# Fitting a minibinder to the surface loops of a pectinesterase

A phenylalanine on a loop of this bacterial pectinesterase sits in the middle of the binding site, with a tyrosine, a proline and several charged residues nearby. A helical minibinder of 63 residues is modelled against it. All structures and effects on binding described here are computed predictions, not measurements.

Target sequence: MNTLTVDQSGKGHYCSIQEALDAVPYAEQAMIIIEQGVYHEKLFCDKRNVHLVGRGEVVISNSDGAKEKIDVLPKRGTFRSYTAFFSGEFLRMEHVTIQNNAGAGSEAGQGVALYLDVDCSYLTDVRLLGCQDTLFVAPLPEREREANGFYGPRCFAKRKLNTLFFDQGYIQGDVDFIFGGADALFRHTEICSSATGFVTAPSTCKKDIGLVFDHCTFTAKESVPPESVYLMRPWREEGKAAFLSCTLGDHINKKLRIDWPGHEGLGEGTLSCHQCHYTDQGRTDKAFELSSIQAISLLDAIEQRCKVFHQSLYGDV

Starting binder: MDVDYDNMRRSLEGSAALRAKLADFLKEVFGDDSITPDNVVETLFERYKALSEDDVRQFLRAL

Modelled complex:
Amino acid sequence: MNTLTVDQSGKGHYCSIQEALDAVPYAEQAMIIIEQGVYHEKLFCDKRNVHLVGRGEVVISNSDGAKEKIDVLPKRGTFRSYTAFFSGEFLRMEHVTIQNNAGAGSEAGQGVALYLDVDCSYLTDVRLLGCQDTLFVAPLPEREREANGFYGPRCFAKRKLNTLFFDQGYIQGDVDFIFGGADALFRHTEICSSATGFVTAPSTCKKDIGLVFDHCTFTAKESVPPESVYLMRPWREEGKAAFLSCTLGDHINKKLRIDWPGHEGLGEGTLSCHQCHYTDQGRTDKAFELSSIQAISLLDAIEQRCKVFHQSLYGDV
Amino acid sequence: MDVDYDNMRRSLEGSAALRAKLADFLKEVFGDDSITPDNVVETLFERYKALSEDDVRQFLRAL
Repeated sequence: MNTLTVDQSGKGHYCSIQEALDAVPYAEQAMIIIEQGVYHEKLFCDKRNVHLVGRGEVVISNSDGAKEKIDVLPKRGTFRSYTAFFSGEFLRMEHVTIQNNAGAGSEAGQGVALYLDVDCSYLTDVRLLGCQDTLFVAPLPEREREANGFYGPRCFAKRKLNTLFFDQGYIQGDVDFIFGGADALFRHTEICSSATGFVTAPSTCKKDIGLVFDHCTFTAKESVPPESVYLMRPWREEGKAAFLSCTLGDHINKKLRIDWPGHEGLGEGTLSCHQCHYTDQGRTDKAFELSSIQAISLLDAIEQRCKVFHQSLYGDV
Repeated sequence: MDVDYDNMRRSLEGSAALRAKLADFLKEVFGDDSITPDNVVETLFERYKALSEDDVRQFLRAL
């Protein structure tokens, strides 16, 4: 396994993260150790097997919003707005913050902090900061709803099932800030709303599991009004999100789910809960409640899909 | 490479912007000044048949 070091002081192999990523041999596994600092970079990585490890406070920051005109297209678009893009077969990332500073969606449009189109990802102690569309977990939907809607590095990609295990982290945003079609398990993670909006917008394929939040805490910035945030509005008709043993702040609307504008009543998207509580207002609506058997089965399925208990990826090389 | 060629053709047919960018790119890659946005889909899929993985990666990264 190649180990590369990034240090803005010049003491490492590279001063920039992108230089280290570019130096990774495509066919080999590489570890990149990133020394503390604020890295003003827009990252592109299509290497097959990469492990990023932050030391101290590491912040990767860029400010690309979807509304900016940068070429012949009317605007940059969502899928070119990323601060960091990863594709490939395996990604492990630890102890970093990834930030899109473009600002509120009303001004800047969508601003992706992390764009994942990796077969299997493990993220531990990762912080994602943005407003609209903070975390995208590919695949893209089969069809776009508007011309050039998927313009970006994966517009030609085969739509494949990806998995993500996101553990002991933090995700901040306001509108649709966790979206996409992957099977993803979020665990022991704080999900923080910075304004009125929607936490998830899954585009799950019919046969897939979707987004599962286990022992997560849903919080809000002080300015966020009560009941101003929905847990879900499905980006496609089959979108799925499940919330298991989660704690919900009072900003979470008691309806939990709302339809996408223009697609009211057309979808079969599924929101599921099991043993979720509001911090000081009791349990979620029983209409969404899974049985204990259903919840155990779902948790077992997503854990197996995301390979949570297969330590070979953590210790091999 | 994980490009879906049916998806690629469909995306190109639906996007004048993608066709324009791809035409410019293929002119350089193949050294073929006859390539235009209007003929790029046919030229790629019927005449050249494919791009190398490295060329596809370069094109997509530049989008």

The binder's first and fourth helices gather around the target's Phe156, while its N-terminal loop pairs with the backbone of target Phe156 and Lys158. Helix 2 faces target Asp71, Leu73 and Tyr151. Every change is made to the reference, meaning the best binder so far. Below, three-letter residue names belong to the target unless marked as the binder's.

## Around the Phe156 loop

The first variant changes asparagine 7 to arginine, valine 56 to leucine and phenylalanine 59 to tyrosine. The asparagine hydrogen-bonds to the backbone of Cys155 and Ala157, the valine has no steady target contact, and the phenylalanine rests on Phe156. Relative to the reference, predicted binding improves, and all three changes are kept.

The binder's Arg7 lies against Phe156 and Arg159 and reaches Glu142 with a salt bridge and a hydrogen bond to its backbone. This plausibly outweighs repulsion from Arg159. Position 56 still lacks a partner and the tyrosine only grazes Phe156, but their effects cannot be separated from the arginine's.

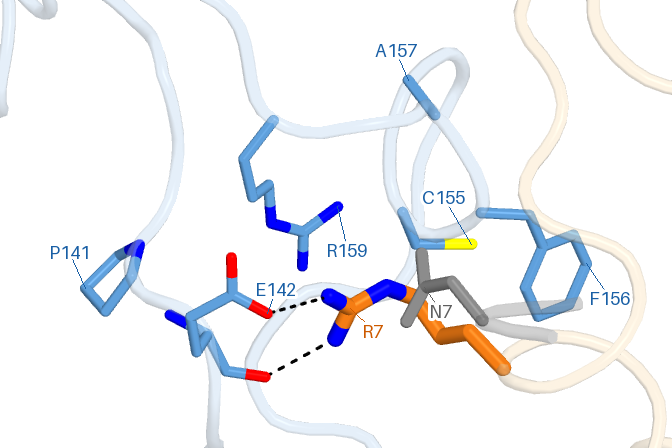
Asparagine 7 to arginine, with the old side chain gray, the new one orange, and target residues including Glu142, Phe156 and Arg159 blue. Here and below, any dashes link polar atoms that lie close in one sampled model; the text follows the consensus of the predictions, so the two can differ.

Next come aspartate 2 to glutamate and leucine 60 to isoleucine. The aspartate forms a salt bridge with Arg154 and pairs backbones with Lys158, while the leucine brushes Pro153 and Phe156. The pair is predicted to leave binding about the same, so the reference stays. The glutamate keeps the backbone bond and moves its salt bridge to Lys158, perhaps an even trade, and the isoleucine settles on Pro153.

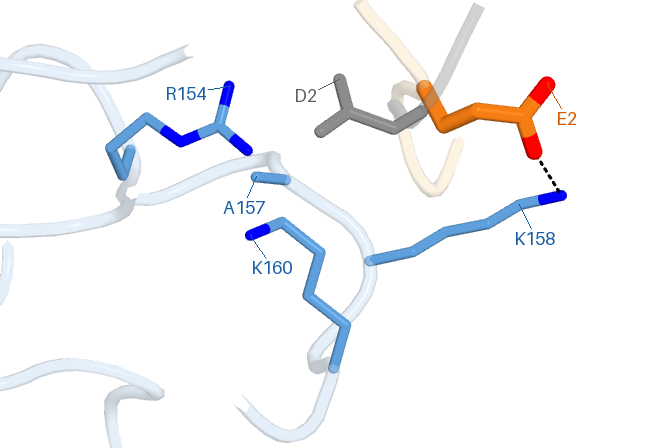
Aspartate 2 to glutamate, beside target Arg154 and Lys158.

## Helix 2 and the Asp71 loop

Another variant returns arginine 7 to asparagine and changes lysine 21 to phenylalanine. The arginine holds Glu142, and the lysine bridges to Asp71 while lying along Val72 and Tyr151. The modelled complex seems more loosely bound. The asparagine makes only glancing contacts, and the phenylalanine leans on Asp71, Val72 and Leu73. Losing the charge pairs is a likely cause.

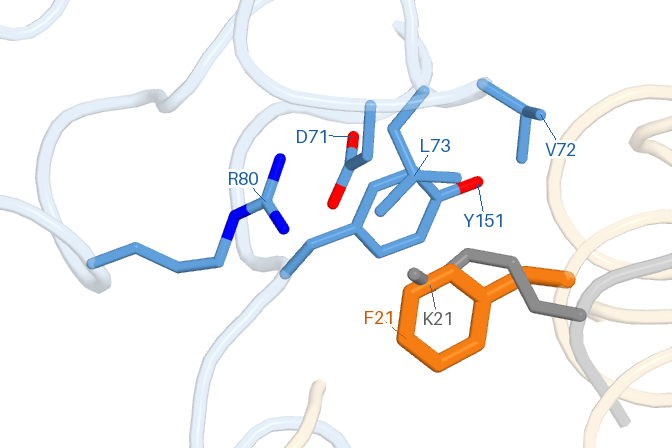
Lysine 21 to phenylalanine, near target Asp71, Val72 and Leu73.

Now take leucine 18 to histidine with lysine 21 to arginine. Both old residues touch Tyr151, and the lysine also meets Asp71 and Val72. Here computed binding improves, and this variant becomes the reference. The histidine spans Tyr151 and Phe156, while the arginine keeps the Asp71 bridge without the lysine's packing. A ring touching both aromatics may explain the gain, though neither change is tested alone.

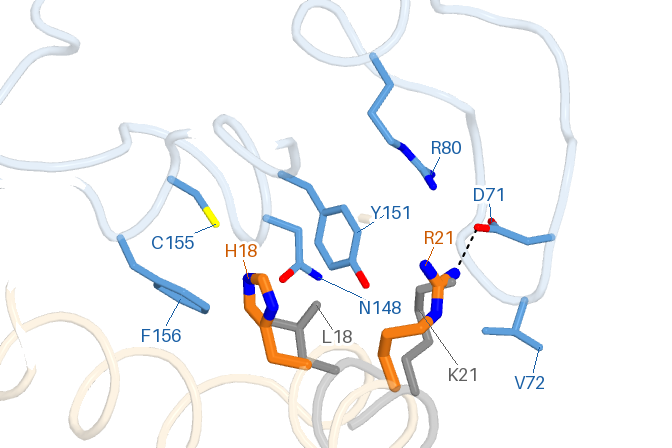
Leucine 18 to histidine and lysine 21 to arginine, with target Asp71, Tyr151 and Phe156.

## The charged edges

The following variant combines aspartate 2 to glutamate with arginine 57 to methionine. In this reference, the aspartate pairs with the Lys158 backbone and the arginine rests on Tyr26. The combination is predicted to be strongly unfavorable to binding. The glutamate again bridges to Lys158, and the methionine leaves Tyr26 for Phe44 and Asp46. Since the glutamate appears in an earlier neutral variant, suspicion falls on position 57.

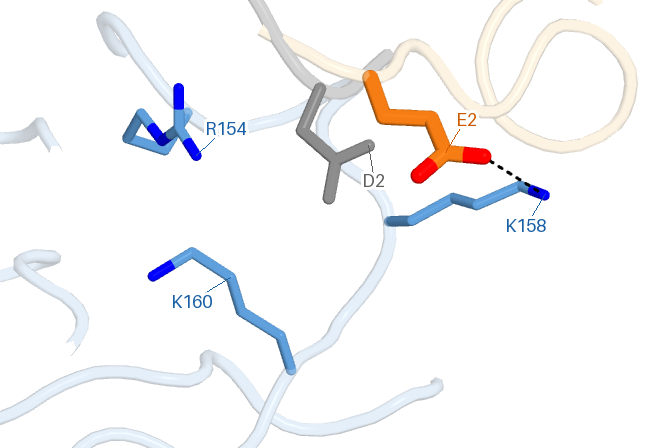
Aspartate 2 to glutamate, with target Arg154, Lys158 and Lys160.

Arginine 7 to glutamate and arginine 21 to tryptophan replace the salt-bridge partners of Glu142 and Asp71. Compared with the reference, predicted binding deteriorates sharply. The glutamate hardly reaches Phe156, while the tryptophan hydrogen-bonds to Asp71 and covers Val72 and Leu73. Both target acids lose their positive partners, and the new carboxylate may be repelled by Glu142.

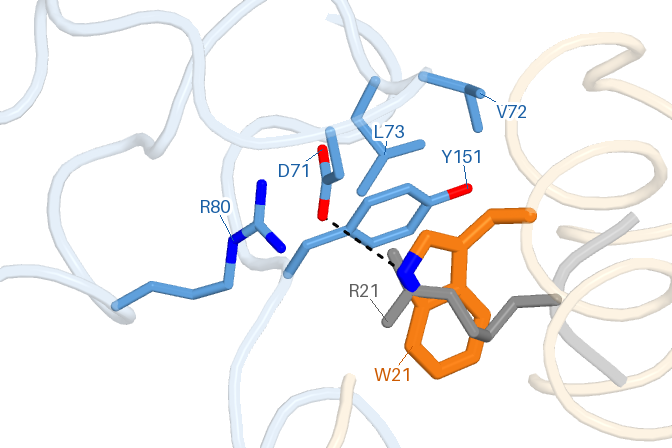
Arginine 21 to tryptophan, beside target Asp71, Val72 and Leu73.

## Helix 4 and the C-terminus

Arginine 57 to leucine is paired with leucine 63 to arginine. The old arginine sits on Tyr26, and the terminal leucine lies against Tyr151 and Gly152, its backbone hydrogen-bonded to Arg80. These changes are predicted to make a much poorer binder. In the altered pose, position 57 skims Phe44 and Asp46, position 63 skims Lys42 and Ile70, and the binder's Arg61 loses its bridge to Asp22. A positive side chain may be unwelcome so close to Arg80.

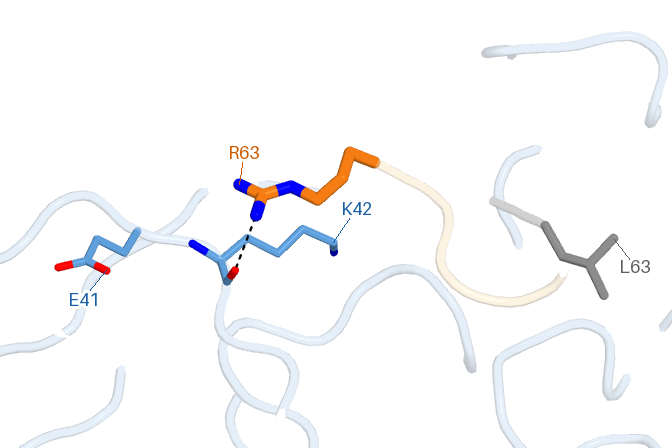
Leucine 63 to arginine near target Glu41 and Lys42, with the old binder laid onto the new pose.

The next variant changes histidine 18 to isoleucine, arginine 57 to isoleucine and leucine 63 to tryptophan. The histidine touches Tyr151 and Phe156, the arginine Tyr26, and the leucine Tyr151, Gly152 and Arg80. The computed complex seems far more loosely bound. The tryptophan spreads over Tyr151, Gly152, Cys155 and Phe156, but position 18 trades Phe156 for Asn148 and position 57 scarcely meets Asp46. Extra terminal packing apparently cannot offset those losses.

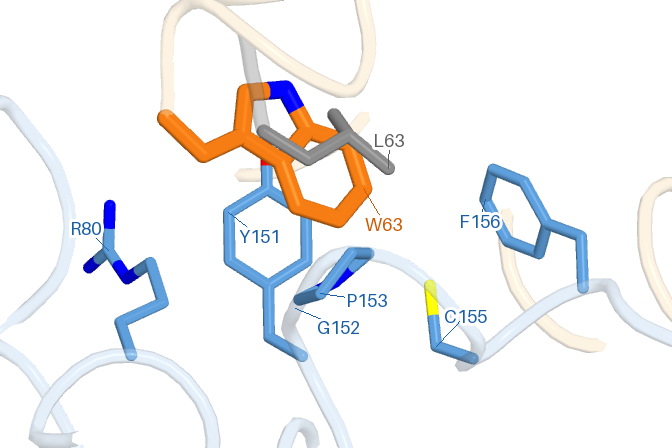
Leucine 63 to tryptophan, among target Tyr151, Gly152, Cys155 and Phe156.

Then come arginine 57 to glutamate and leucine 60 to isoleucine, replacing residues that rest on Tyr26 and Phe156, respectively. Predicted binding suffers badly. The glutamate sits near the like-charged Asp46, the isoleucine shifts to Pro153, and the binder's terminus loses its bond to Arg80. Repulsion may contribute, but uncharged replacements at 57 also accompany large losses, suggesting that the arginine itself matters.

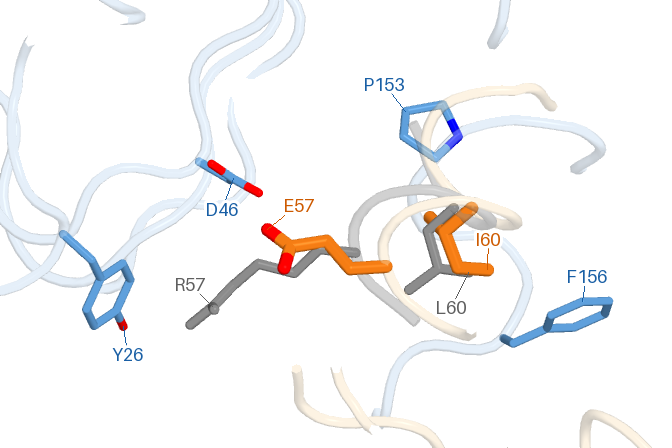
Arginine 57 to glutamate and leucine 60 to isoleucine, with target Tyr26, Asp46, Pro153 and Phe156.

Arginine 7 to glycine, leucine 60 to valine and leucine 63 to valine arrive together. Between them, the old side chains engage Glu142, Phe156 and Tyr151. The set appears highly unfavorable to predicted binding, although the binder cannot be placed reliably enough to read new contacts. Shorter side chains presumably cover less surface, and glycine may weaken helix 1.

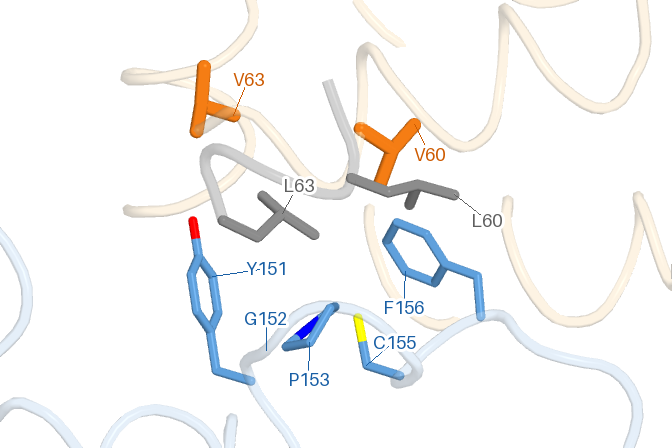
Leucines 60 and 63 to valine near target Tyr151, Pro153 and Phe156, with the variant laid onto the earlier design's pose.

## The aromatic center and its neighbors

Serine 11 to isoleucine comes with glutamate 53 to aspartate. The serine touches Phe156, while the glutamate has no lasting target contact. Against the reference, predicted binding improves, and both changes carry forward. The isoleucine rests on Phe156, the binder's Arg10 gains contact with Arg143 despite their like charges, and position 53 remains without a partner. A larger nonpolar group against the ring is the likeliest explanation, though the aspartate could act indirectly.

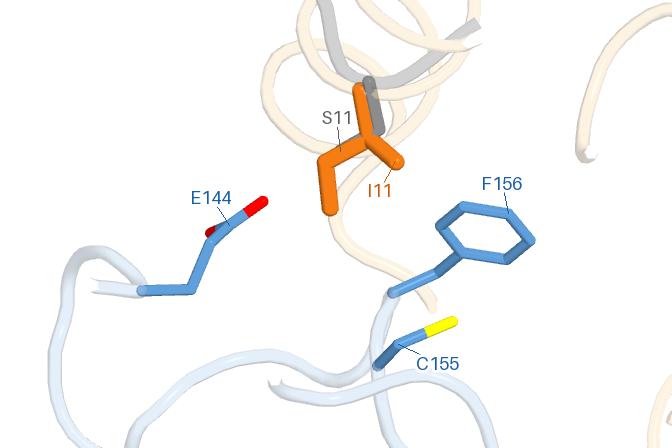
Serine 11 to isoleucine, beside target Glu144, Cys155 and Phe156.

Alanine 17 to valine and histidine 18 to isoleucine alter neighbors on helix 2. The alanine touches Leu73, and the histidine Tyr151 and Phe156. The result is expected to be a poorer binder. The valine adds Val72, but the isoleucine again exchanges Phe156 for Asn148, supporting the idea that reaching both aromatics helps.

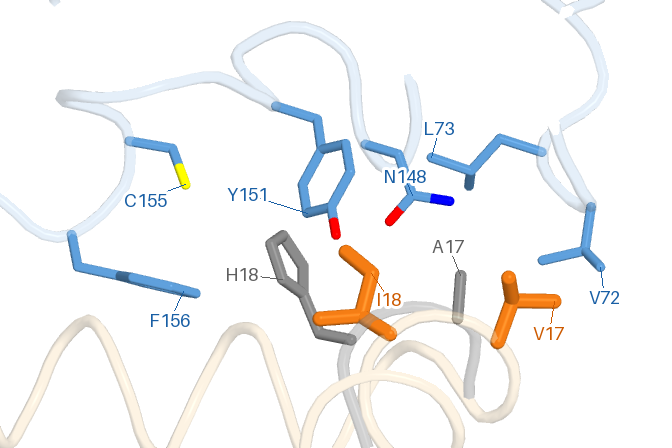
Alanine 17 to valine and histidine 18 to isoleucine, with target Leu73, Asn148, Tyr151 and Phe156.

Methionine 8 to glutamate and arginine 21 to tyrosine replace partners of Phe156 and Asp71, respectively. The modelled complex seems much more loosely bound, and its geometry is too uncertain for contacts to explain why. A charge beside the nonpolar ring and a neutral aromatic opposite Asp71 are both plausible costs.

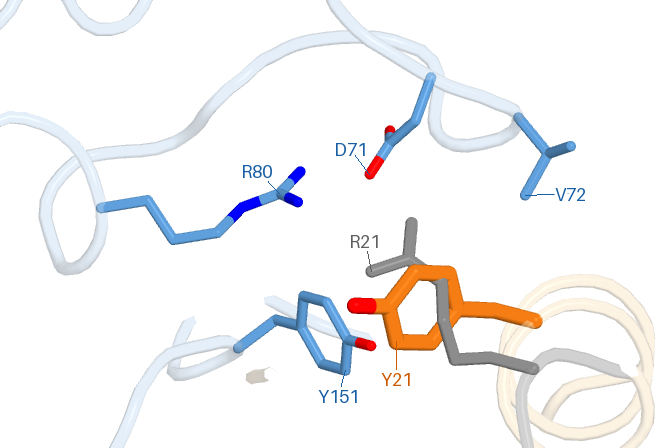
Arginine 21 to tyrosine, near target Asp71, Arg80 and Tyr151.

Next are arginine 7 to glutamine and leucine 60 to phenylalanine. Both old residues touch Phe156, and the arginine also bridges to Glu142 and now bonds to the Ala157 backbone. Computed binding suffers. The glutamine hydrogen-bonds to Arg159 and the Glu142 backbone, the phenylalanine covers Pro153 and Phe156, and the terminal bond to Arg80 disappears. Neutral hydrogen bonds may be an incomplete substitute for the salt bridge.

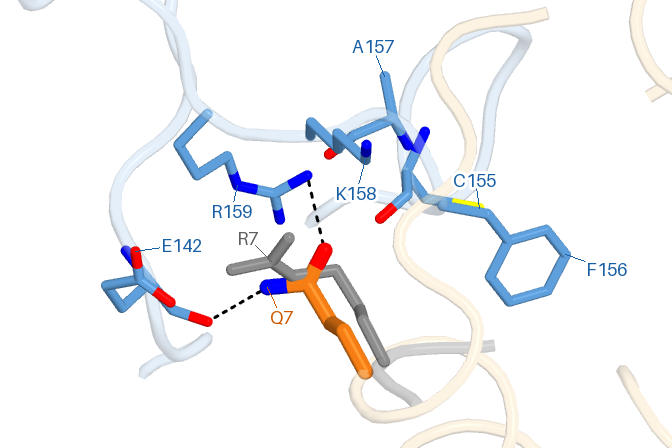
Arginine 7 to glutamine, with target Glu142, Phe156 and Arg159.

Aspartate 4 to serine is combined with arginine 21 to lysine. The aspartate pairs backbones with Phe156 and leans on Lys158, and the arginine bridges to Asp71. These changes seem inconsequential for predicted binding, so the reference stays. The serine preserves the aspartate's contacts, as suits an interaction made largely through backbone. The lysine merely brushes Tyr151, so the Asp71 bridge may be dispensable here.

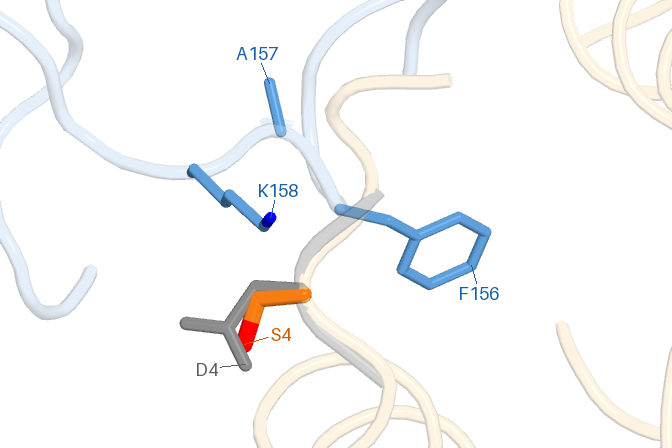
Aspartate 4 to serine, beside target Phe156, Ala157 and Lys158.

## The whole interface

The best design overall is: MDVDYDRMRRILEGSAAHRARLADFLKEVFGDDSITPDNVVETLFERYKALSDDDLRQYLRAL

This binder carries Arg7, Ile11, His18, Arg21, Asp53, Leu56 and Tyr59 in place of its starting residues. It has a confidently modelled interface and is predicted to bind far better than the start.

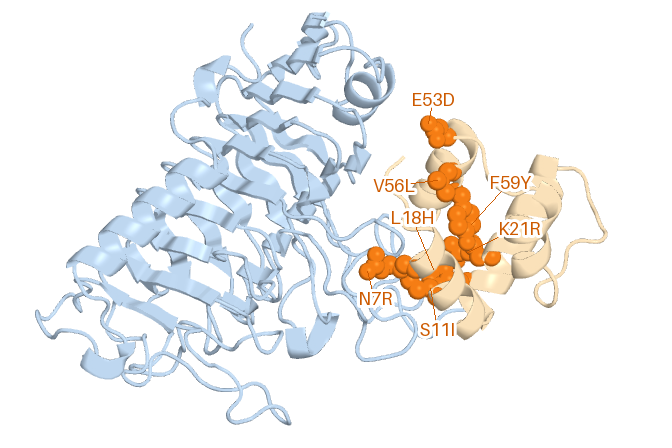
The final complex, with the target pale blue, the binder pale orange, and side chains that differ from the start as orange spheres.

The predictions favor surrounding Phe156 with nonpolar side chains, here the binder's Met8, Ile11 and Leu60, plus a histidine at 18 that also reaches Tyr151. Around that center they favor arginine at 7 facing Glu142, arginine at 57 on Tyr26, arginine or lysine at 21, and a terminal leucine against Tyr151 and Gly152. Binder positions 2 and 4 supply backbone pairing and seem to tolerate modest changes. The binder's Arg61 bridges to Asp22, but is never varied.

The predictions disfavor variants that remove the arginine at 7 or 57, or that put an acid at 8, isoleucine at 18, an aromatic at 21, or arginine, tryptophan or valine at 63. Because every variant combines changes, these preferences are inferences, firmest where different replacements at one position point the same way.